# Side-chain swaps in a nanobody against an Elusimicrobiota flagellar protein

The target was a flagellar protein, or possibly one domain of it, from an unclassified member of the Elusimicrobiota.

Target sequence: MIILHRLNGQAVTINAELIESVESMPDTKVVLISNNQYLVKESPTEIVEKVVEYKRKITGNPPVPPL

Starting nanobody (126 residues, numbered sequentially): EVQLVESGGGLVQAGDSLRLSCTASGRTSSIYTVAWFRQAPGKEREFVSVIRLIDGSTDYADSVRGRFSISADSAKNTVYLQMNSLKPEDTAVYYCAVSSAVLFKRYYRPSRYDHWGQGTQVTVSS

The predicted pose of the binder on its target:
């Protein structure tokens, strides 16, 4: 699970494994495989960093630095 | 406002290698996903390979897995497709395509991509 913030500042918990795409126009839109969509404050880069850290936590490996 | 230029195509014999290049210009900071597609005469455009630029993760069509390798050089705004052990059935026009979205799923669909190059011909003779 990762925590993101809606445009109004409200926190939302998202299952990183269900993310289909992250779009960057004009706000960041997270689209899930269920077709649910969230407009969030985080950038696509920030979201990918959170997903990478989540994967490392569940596998026990050190996190891979983002580009 | 993004422009893509493919290069590196040509006529080769079966078993040969080629490296294709896709160089981006314009608003390249909004490019998150880059893919190669190909289209043989009389066929639909098909997915070949994808790279997500943020983390360098990749995927390949089953028909090319183990033979083709996608990579990126961010300093040159260029994505490469290394094609080894080429077969006559690899003959096609190869297109690079980019998306302003990070695509984790369904990246094999051409409709997910915002900008396309004009293509480079690869011809593999037996």
């Amino acid at each position: 699970m990762i925590i993101l913030h809606r445009l109004n500042g409200q926190a939302v918990t998202i299952n990183a494994e269900l993310i289909e795409s992250v779009e960057s126009m004009p706000d960041t839109k997270v689209v899930l495989i269920s077709n649910n969509q969230y407009l969030v404050k985080e950038s696509p880069t920030e979201i990918v960093e959170k997903v990478v850290e989540y994967k490392r936590k569940i596998t026990g490996n050190p996190p891979v630095p983002p580009l | 406002e993004v422009q893509l230029v493919e290069s590196g195509g040509g006529l080769v014999q079966a078993g040969d290698s080629l490296r294709l290049s896709c160089t981006a210009s314009g608003r390249t900071s909004s490019i998150y996903t880059v893919a190669w597609f190909r289209q043989a005469p009389g066929k639909e455009r098909e997915f070949v390979s994808v790279i997500r630029l943020i983390d360098g993760s990749t995927d390949y069509a089953d028909s090319v897995r183990g033979r083709f390798s996608i990579s990126a050089d961010s300093a040159k705004n260029t994505v490469y497709l290394q094609m080894n052990s080429l077969k006559p059935e690899d003959t096609a026009v190869y297109y690079c395509a980019v998306s302003s979205a990070v695509l984790f799923k369904r990246y094999y669909r051409p409709s997910r991509y915002d900008h396309w190059g004009q293509g480079t011909q690869v011809t593999v003779s037996s």

The site centered on a target strand running from Glu20 to Glu23, with Ile19 and Ile33 in nearby loops and Pro44 and Val48 on a helix. The nanobody's CDR3 hydrogen-bonded to the strand's backbone, while CDR1 and CDR2 met the helix.

All structures and binding effects described here came from computational prediction, not from experiments. Each mutant was compared with the reference, meaning the best design up to that point.

## Tyr32Phe + Val102Leu

In CDR1, Tyr32 rested against target Pro44. In CDR3, Val102 made a backbone hydrogen bond with target Val22 and touched Val48. The predicted interaction was essentially unaffected, and the reference stayed. Phe32 now met target Ser24, while Leu102 kept the hydrogen bond and leaned on Val22, apparently an even trade of contacts.

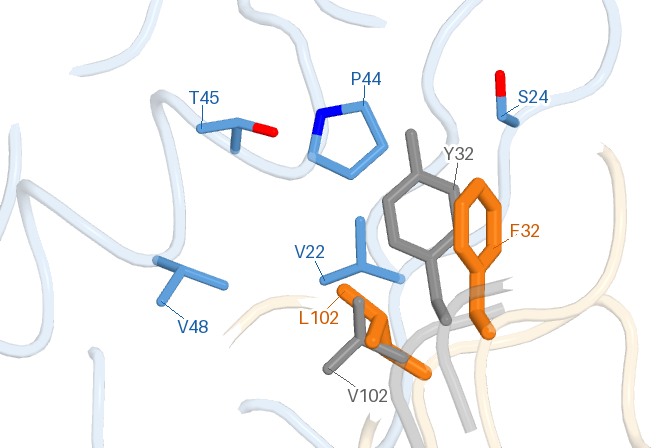
Tyr32Phe + Val102Leu near target Val22, Ser24, Pro44 and Val48, with old side chains gray, new ones orange and target residues blue. Only one of the repeated predictions is pictured each time, with dashes for its possible hydrogen bonds; the text goes by what most predictions agree on, which may be fewer bonds.

## Val102Ile

This swap changed only the valine that touched target Val22 and Val48. It was predicted to leave binding about the same and was not kept. Like leucine, isoleucine preserved the backbone bond and settled against Val22, suggesting some tolerance for similar aliphatic side chains here.

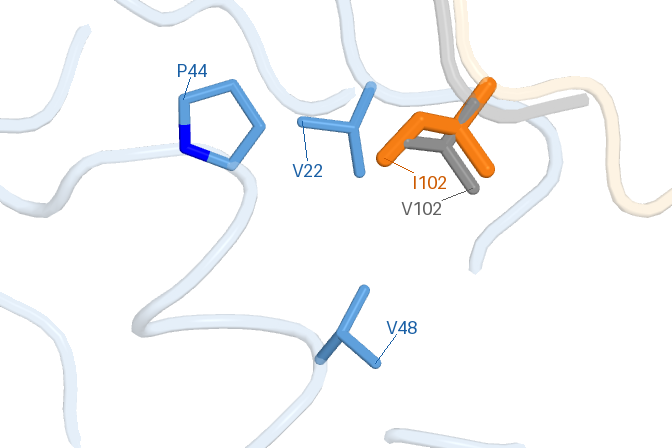
Val102Ile with target Val22, Pro44 and Val48.

## Leu103Tyr

Leu103, in CDR3, only grazed target Glu20 and Ser21. I'd call the swap a loser for predicted binding. No reliable pose emerged. A large aromatic ring may fit poorly between two residues that bond to the target's backbone.

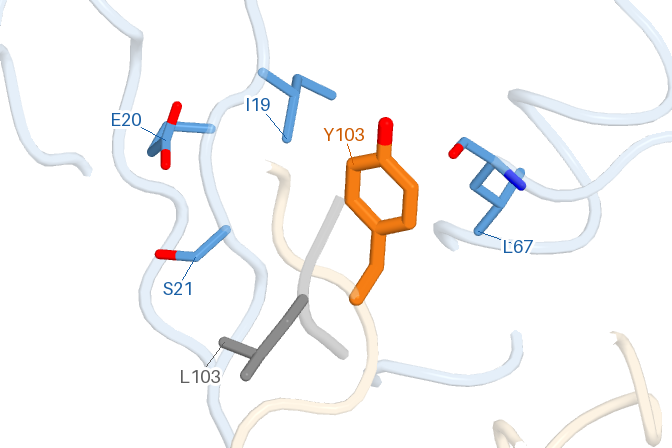
Leu103Tyr with target Ile19, Glu20, Ser21 and Leu67.

## Phe104Lys

Phe104, in CDR3, lay against target Ile19 and Glu20 and bonded to the latter's backbone. The modelled interaction suffered, and the mutant could not be placed with confidence. Although lysine might seem suited to a nearby glutamate, this position probably needed the ring's nonpolar bulk.

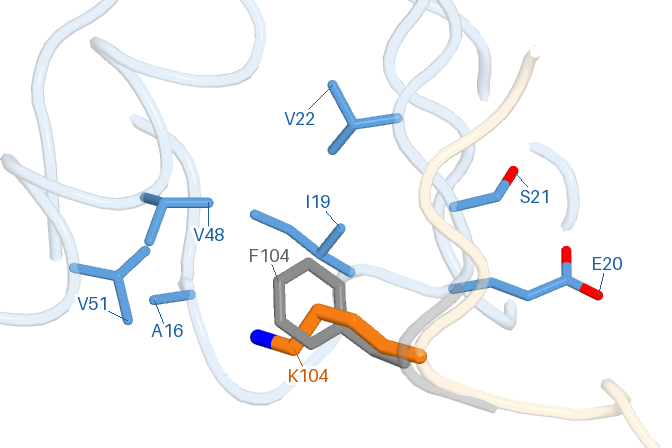
Phe104Lys with target Ile19, Glu20, Val22, Val48 and Val51.

## Leu103Ile

Here the leucine skimming target Glu20 and Ser21 became its isomer. Binding was predicted to be about unchanged, so leucine stayed. Ile103 made the same faint contacts, consistent with a position that accepted a similar size but added little grip.

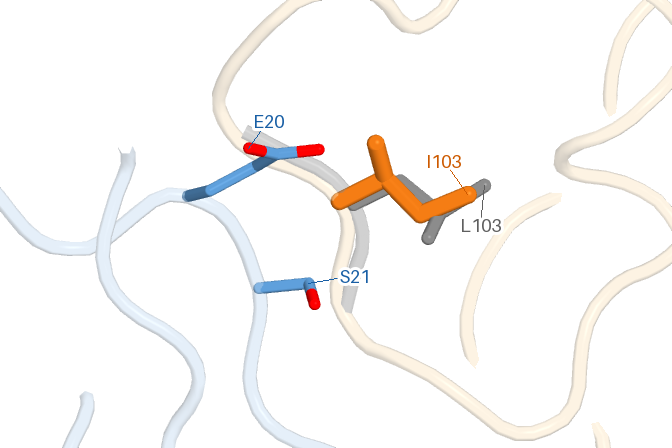
Leu103Ile with target Glu20 and Ser21.

## Leu53Phe + Ala101Asp

Leu53, in CDR2, had no consistent target contact, and Ala101, in CDR3, sat against target Glu23. I'd count the pair a loss for predicted binding. The pose became uncertain. Aspartate may have been repelled by Glu23, though neither swap was tried alone.

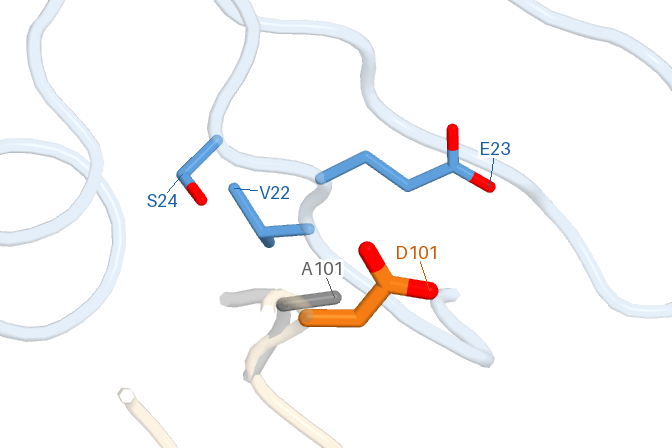
Ala101Asp with target Val22, Glu23 and Ser24.

## Val102His + Arg112Thr

Val102 touched target Val22 and Val48, while Arg112, also in CDR3, formed a salt bridge with target Glu20. The computed interaction weakened, leaving no trustworthy pose. Either a polar ring among valines or the loss of a positive charge could have been responsible.

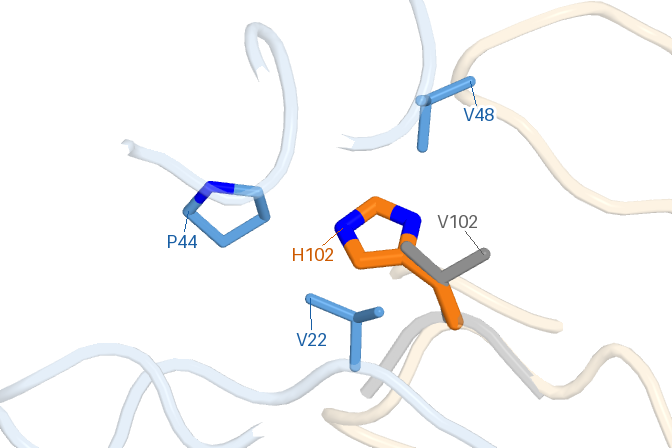
Val102His with target Val22, Pro44 and Val48.

## Tyr32Glu

This swap replaced the ring resting on target Pro44 with an acid. It was predicted to strengthen binding greatly, and the mutant became the reference.

Glu32 itself made no lasting target contact. Elsewhere, nanobody Ser100 gained a hydrogen bond to target Glu23, Phe104 reached target Val22, and Arg106 bonded to the backbone of target Ile33, while Val102 lost touch with target Val48. Removing the ring, which phenylalanine had preserved, may have let CDR3 seat better, although the new charge could also have mattered.

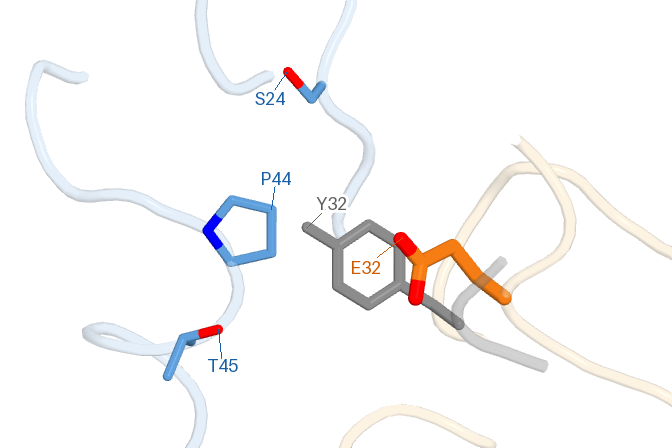
Tyr32Glu with target Ser24, Pro44 and Thr45.

## Arg112Lys

Arg112 was paired with the negative charge of target Glu20. I'd call this swap a winner for predicted binding, and it was carried forward. Lys112 made the same salt bridge, so the contacts did not explain the gain.

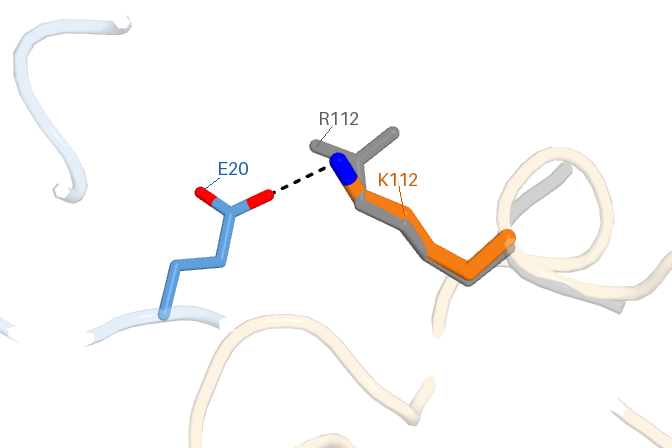
Arg112Lys with target Glu20.

## Val102Phe + Phe104Leu

Val102 now contributed its backbone bond to target Val22, while Phe104 covered target Ile19, Glu20, Val22 and Val48. The predicted interaction suffered, and the pair was dropped. Both backbone bonds survived, and Phe102 touched Val22 and Val48, but Leu104 packed only against Ile19. Moving the ring apparently failed to replace its coverage from position 104, though the two effects could not be separated.

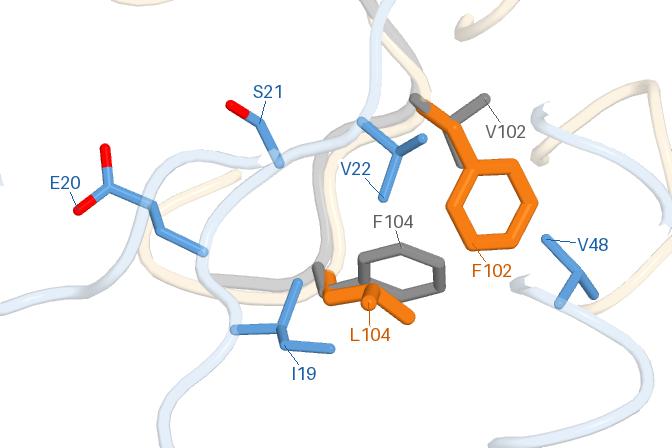
Val102Phe + Phe104Leu with target Ile19, Glu20, Val22 and Val48.

## Ile54Val + Arg106Gln

Ile54, in CDR2, lay across target Pro44, Thr45 and Val48. Arg106, in CDR3, held target Glu20 by a salt bridge and Ile33 by packing and a hydrogen bond to its backbone. The swaps were predicted to weaken binding severely, and no dependable pose was found. Trimming a helix contact while removing a charge plausibly loosened two parts of the interface at once.

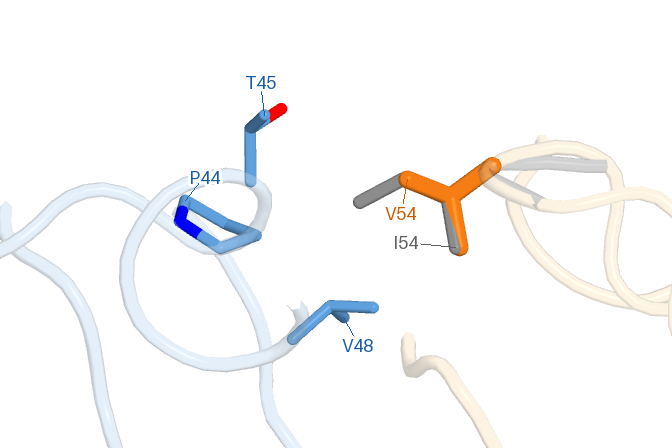
Ile54Val, with the mutant laid onto the earlier design's pose, beside target Pro44, Thr45 and Val48.

## Arg52Ile

Arg52, in CDR2, had no stable contact with the target. I'd rate the swap a win for predicted binding, and it joined the reference. Ile52 packed against Leu67, the target's last residue. Nanobody Val102 also regained target Val48, and Phe104 extended to target Val51. A compact nonpolar side chain probably suited that leucine better than a long, charged one.

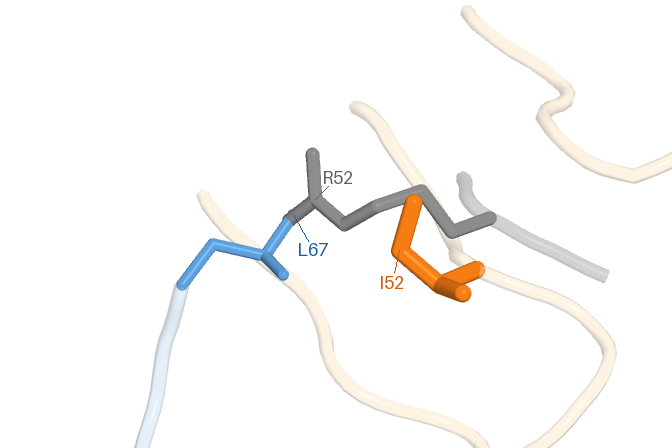
Arg52Ile with target Leu67.

## Ser100Gly + Phe104Ser

Ser100 hydrogen-bonded to target Glu23, and Phe104 by now spanned target Ile19, Glu20, Val22, Val48 and Val51. The modelled interaction suffered badly, with no credible pose. Losing the ring was a likely cause, in line with the other swaps at 104, but glycine also removed a hydroxyl and may have made the loop floppier.

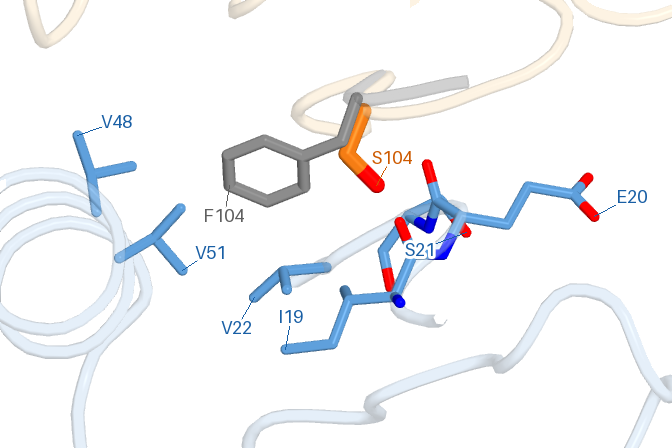
Phe104Ser, with the mutant laid onto the earlier design's pose, beside target Ile19, Glu20, Val22, Val48 and Val51.

## Asp55Gly + Ser57Ala

In CDR2, Asp55 pressed on target Val48, and Ser57 brushed target Pro65 and Leu67. The pair was predicted to strengthen binding and was adopted. Gly55 only just reached target Val64, Ala57 packed against Leu67, and nanobody Phe104 stopped packing against target Glu20. Clearing polar groups from a greasy surface may have helped, but neither swap could be credited alone.

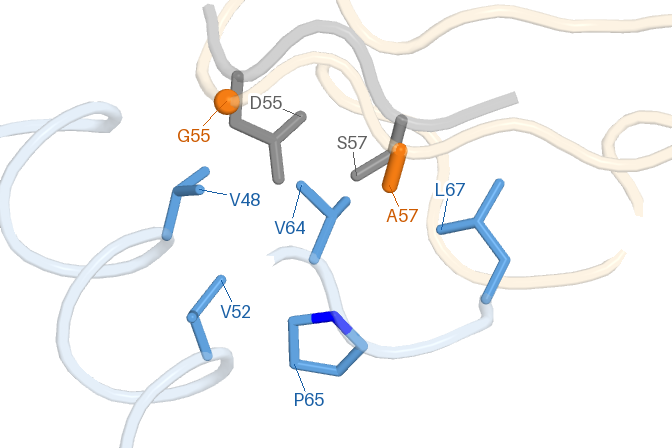
Asp55Gly + Ser57Ala with target Val48, Val64, Pro65 and Leu67.

## Val50Ile

Val50, in CDR2, made only glancing contact with target Leu67. I'd call the swap neutral for predicted binding, and valine remained. Ile50 did pack against Leu67, but with nanobody Ile52 and Ala57 already there, it may have had little to add.

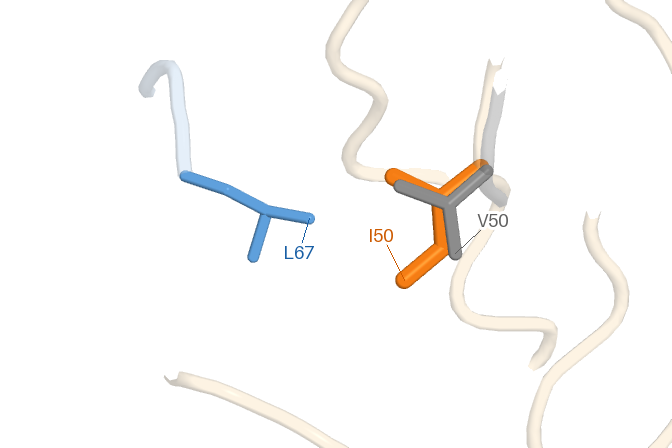
Val50Ile with target Leu67.

## Lys112Ser

Lys112 formed a salt bridge with target Glu20. The predicted interaction weakened, so lysine was retained. Ser112 made no steady contact, and although nanobody Arg106 now packed against Glu20, that did not compensate. Together with the arginine, lysine and threonine results, this suggested a need for a long, positive side chain.

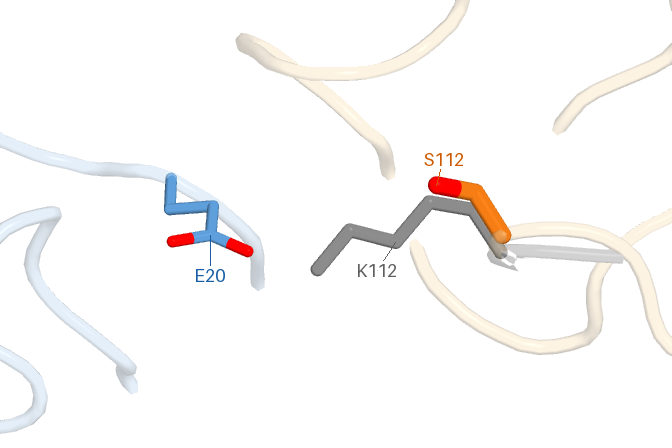
Lys112Ser with target Glu20.

## The resulting design and what the target wants

The best design carried Tyr32Glu + Arg52Ile + Asp55Gly + Ser57Ala + Arg112Lys. It was predicted to bind far better than the starting nanobody, with a confidently modelled interface.

Final sequence: EVQLVESGGGLVQAGDSLRLSCTASGRTSSIETVAWFRQAPGKEREFVSVIILIGGATDYADSVRGRFSISADSAKNTVYLQMNSLKPEDTAVYYCAVSSAVLFKRYYRPSKYDHWGQGTQVTVSS

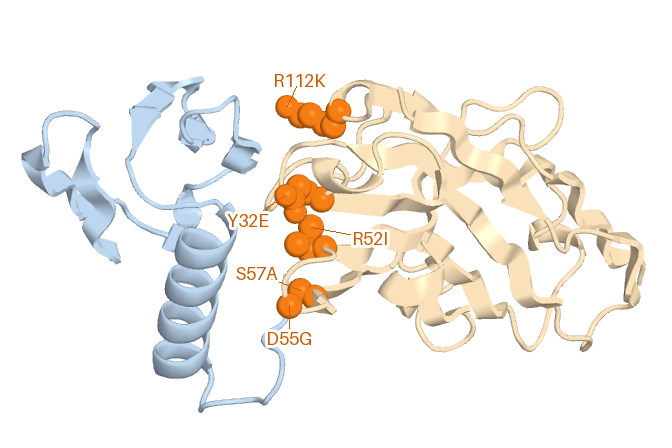
The whole final complex, with the target pale blue, the nanobody pale orange and the side chains that differ from the start shown as orange spheres.

The predictions favored a CDR3 laid along the target's strand, with backbone bonds from Val102 to target Val22 and from Phe104 and Lys105 to target Glu20. Phenylalanine at 104 covered the nonpolar patch of target Ile19, Val22, Val48 and Val51, and modest aliphatic side chains suited nanobody positions 102 and 103. Target Glu20 drew two positive partners, Arg106 and Lys112, while target Glu23 was met by Ser100 and Ala101.

In CDR2, the predictions favored nonpolar or small residues: Ile54 on the target's helix, Ile52 and Ala57 against target Leu67, and glycine at 55. Nanobody Asp59 and Tyr107 also touched Leu67 but were never varied. At CDR1 position 32, glutamate was preferred to an aromatic ring despite making no steady contact.

The clearest swaps to avoid, by these predictions, were lysine at 104, tyrosine at 103 and a short neutral residue at 112. An acid at 101, a ring at 53 or 102, leucine or serine at 104, and changes to Ile54, Ser100 or Arg106 also deserved caution, though each fared poorly only as part of a pair.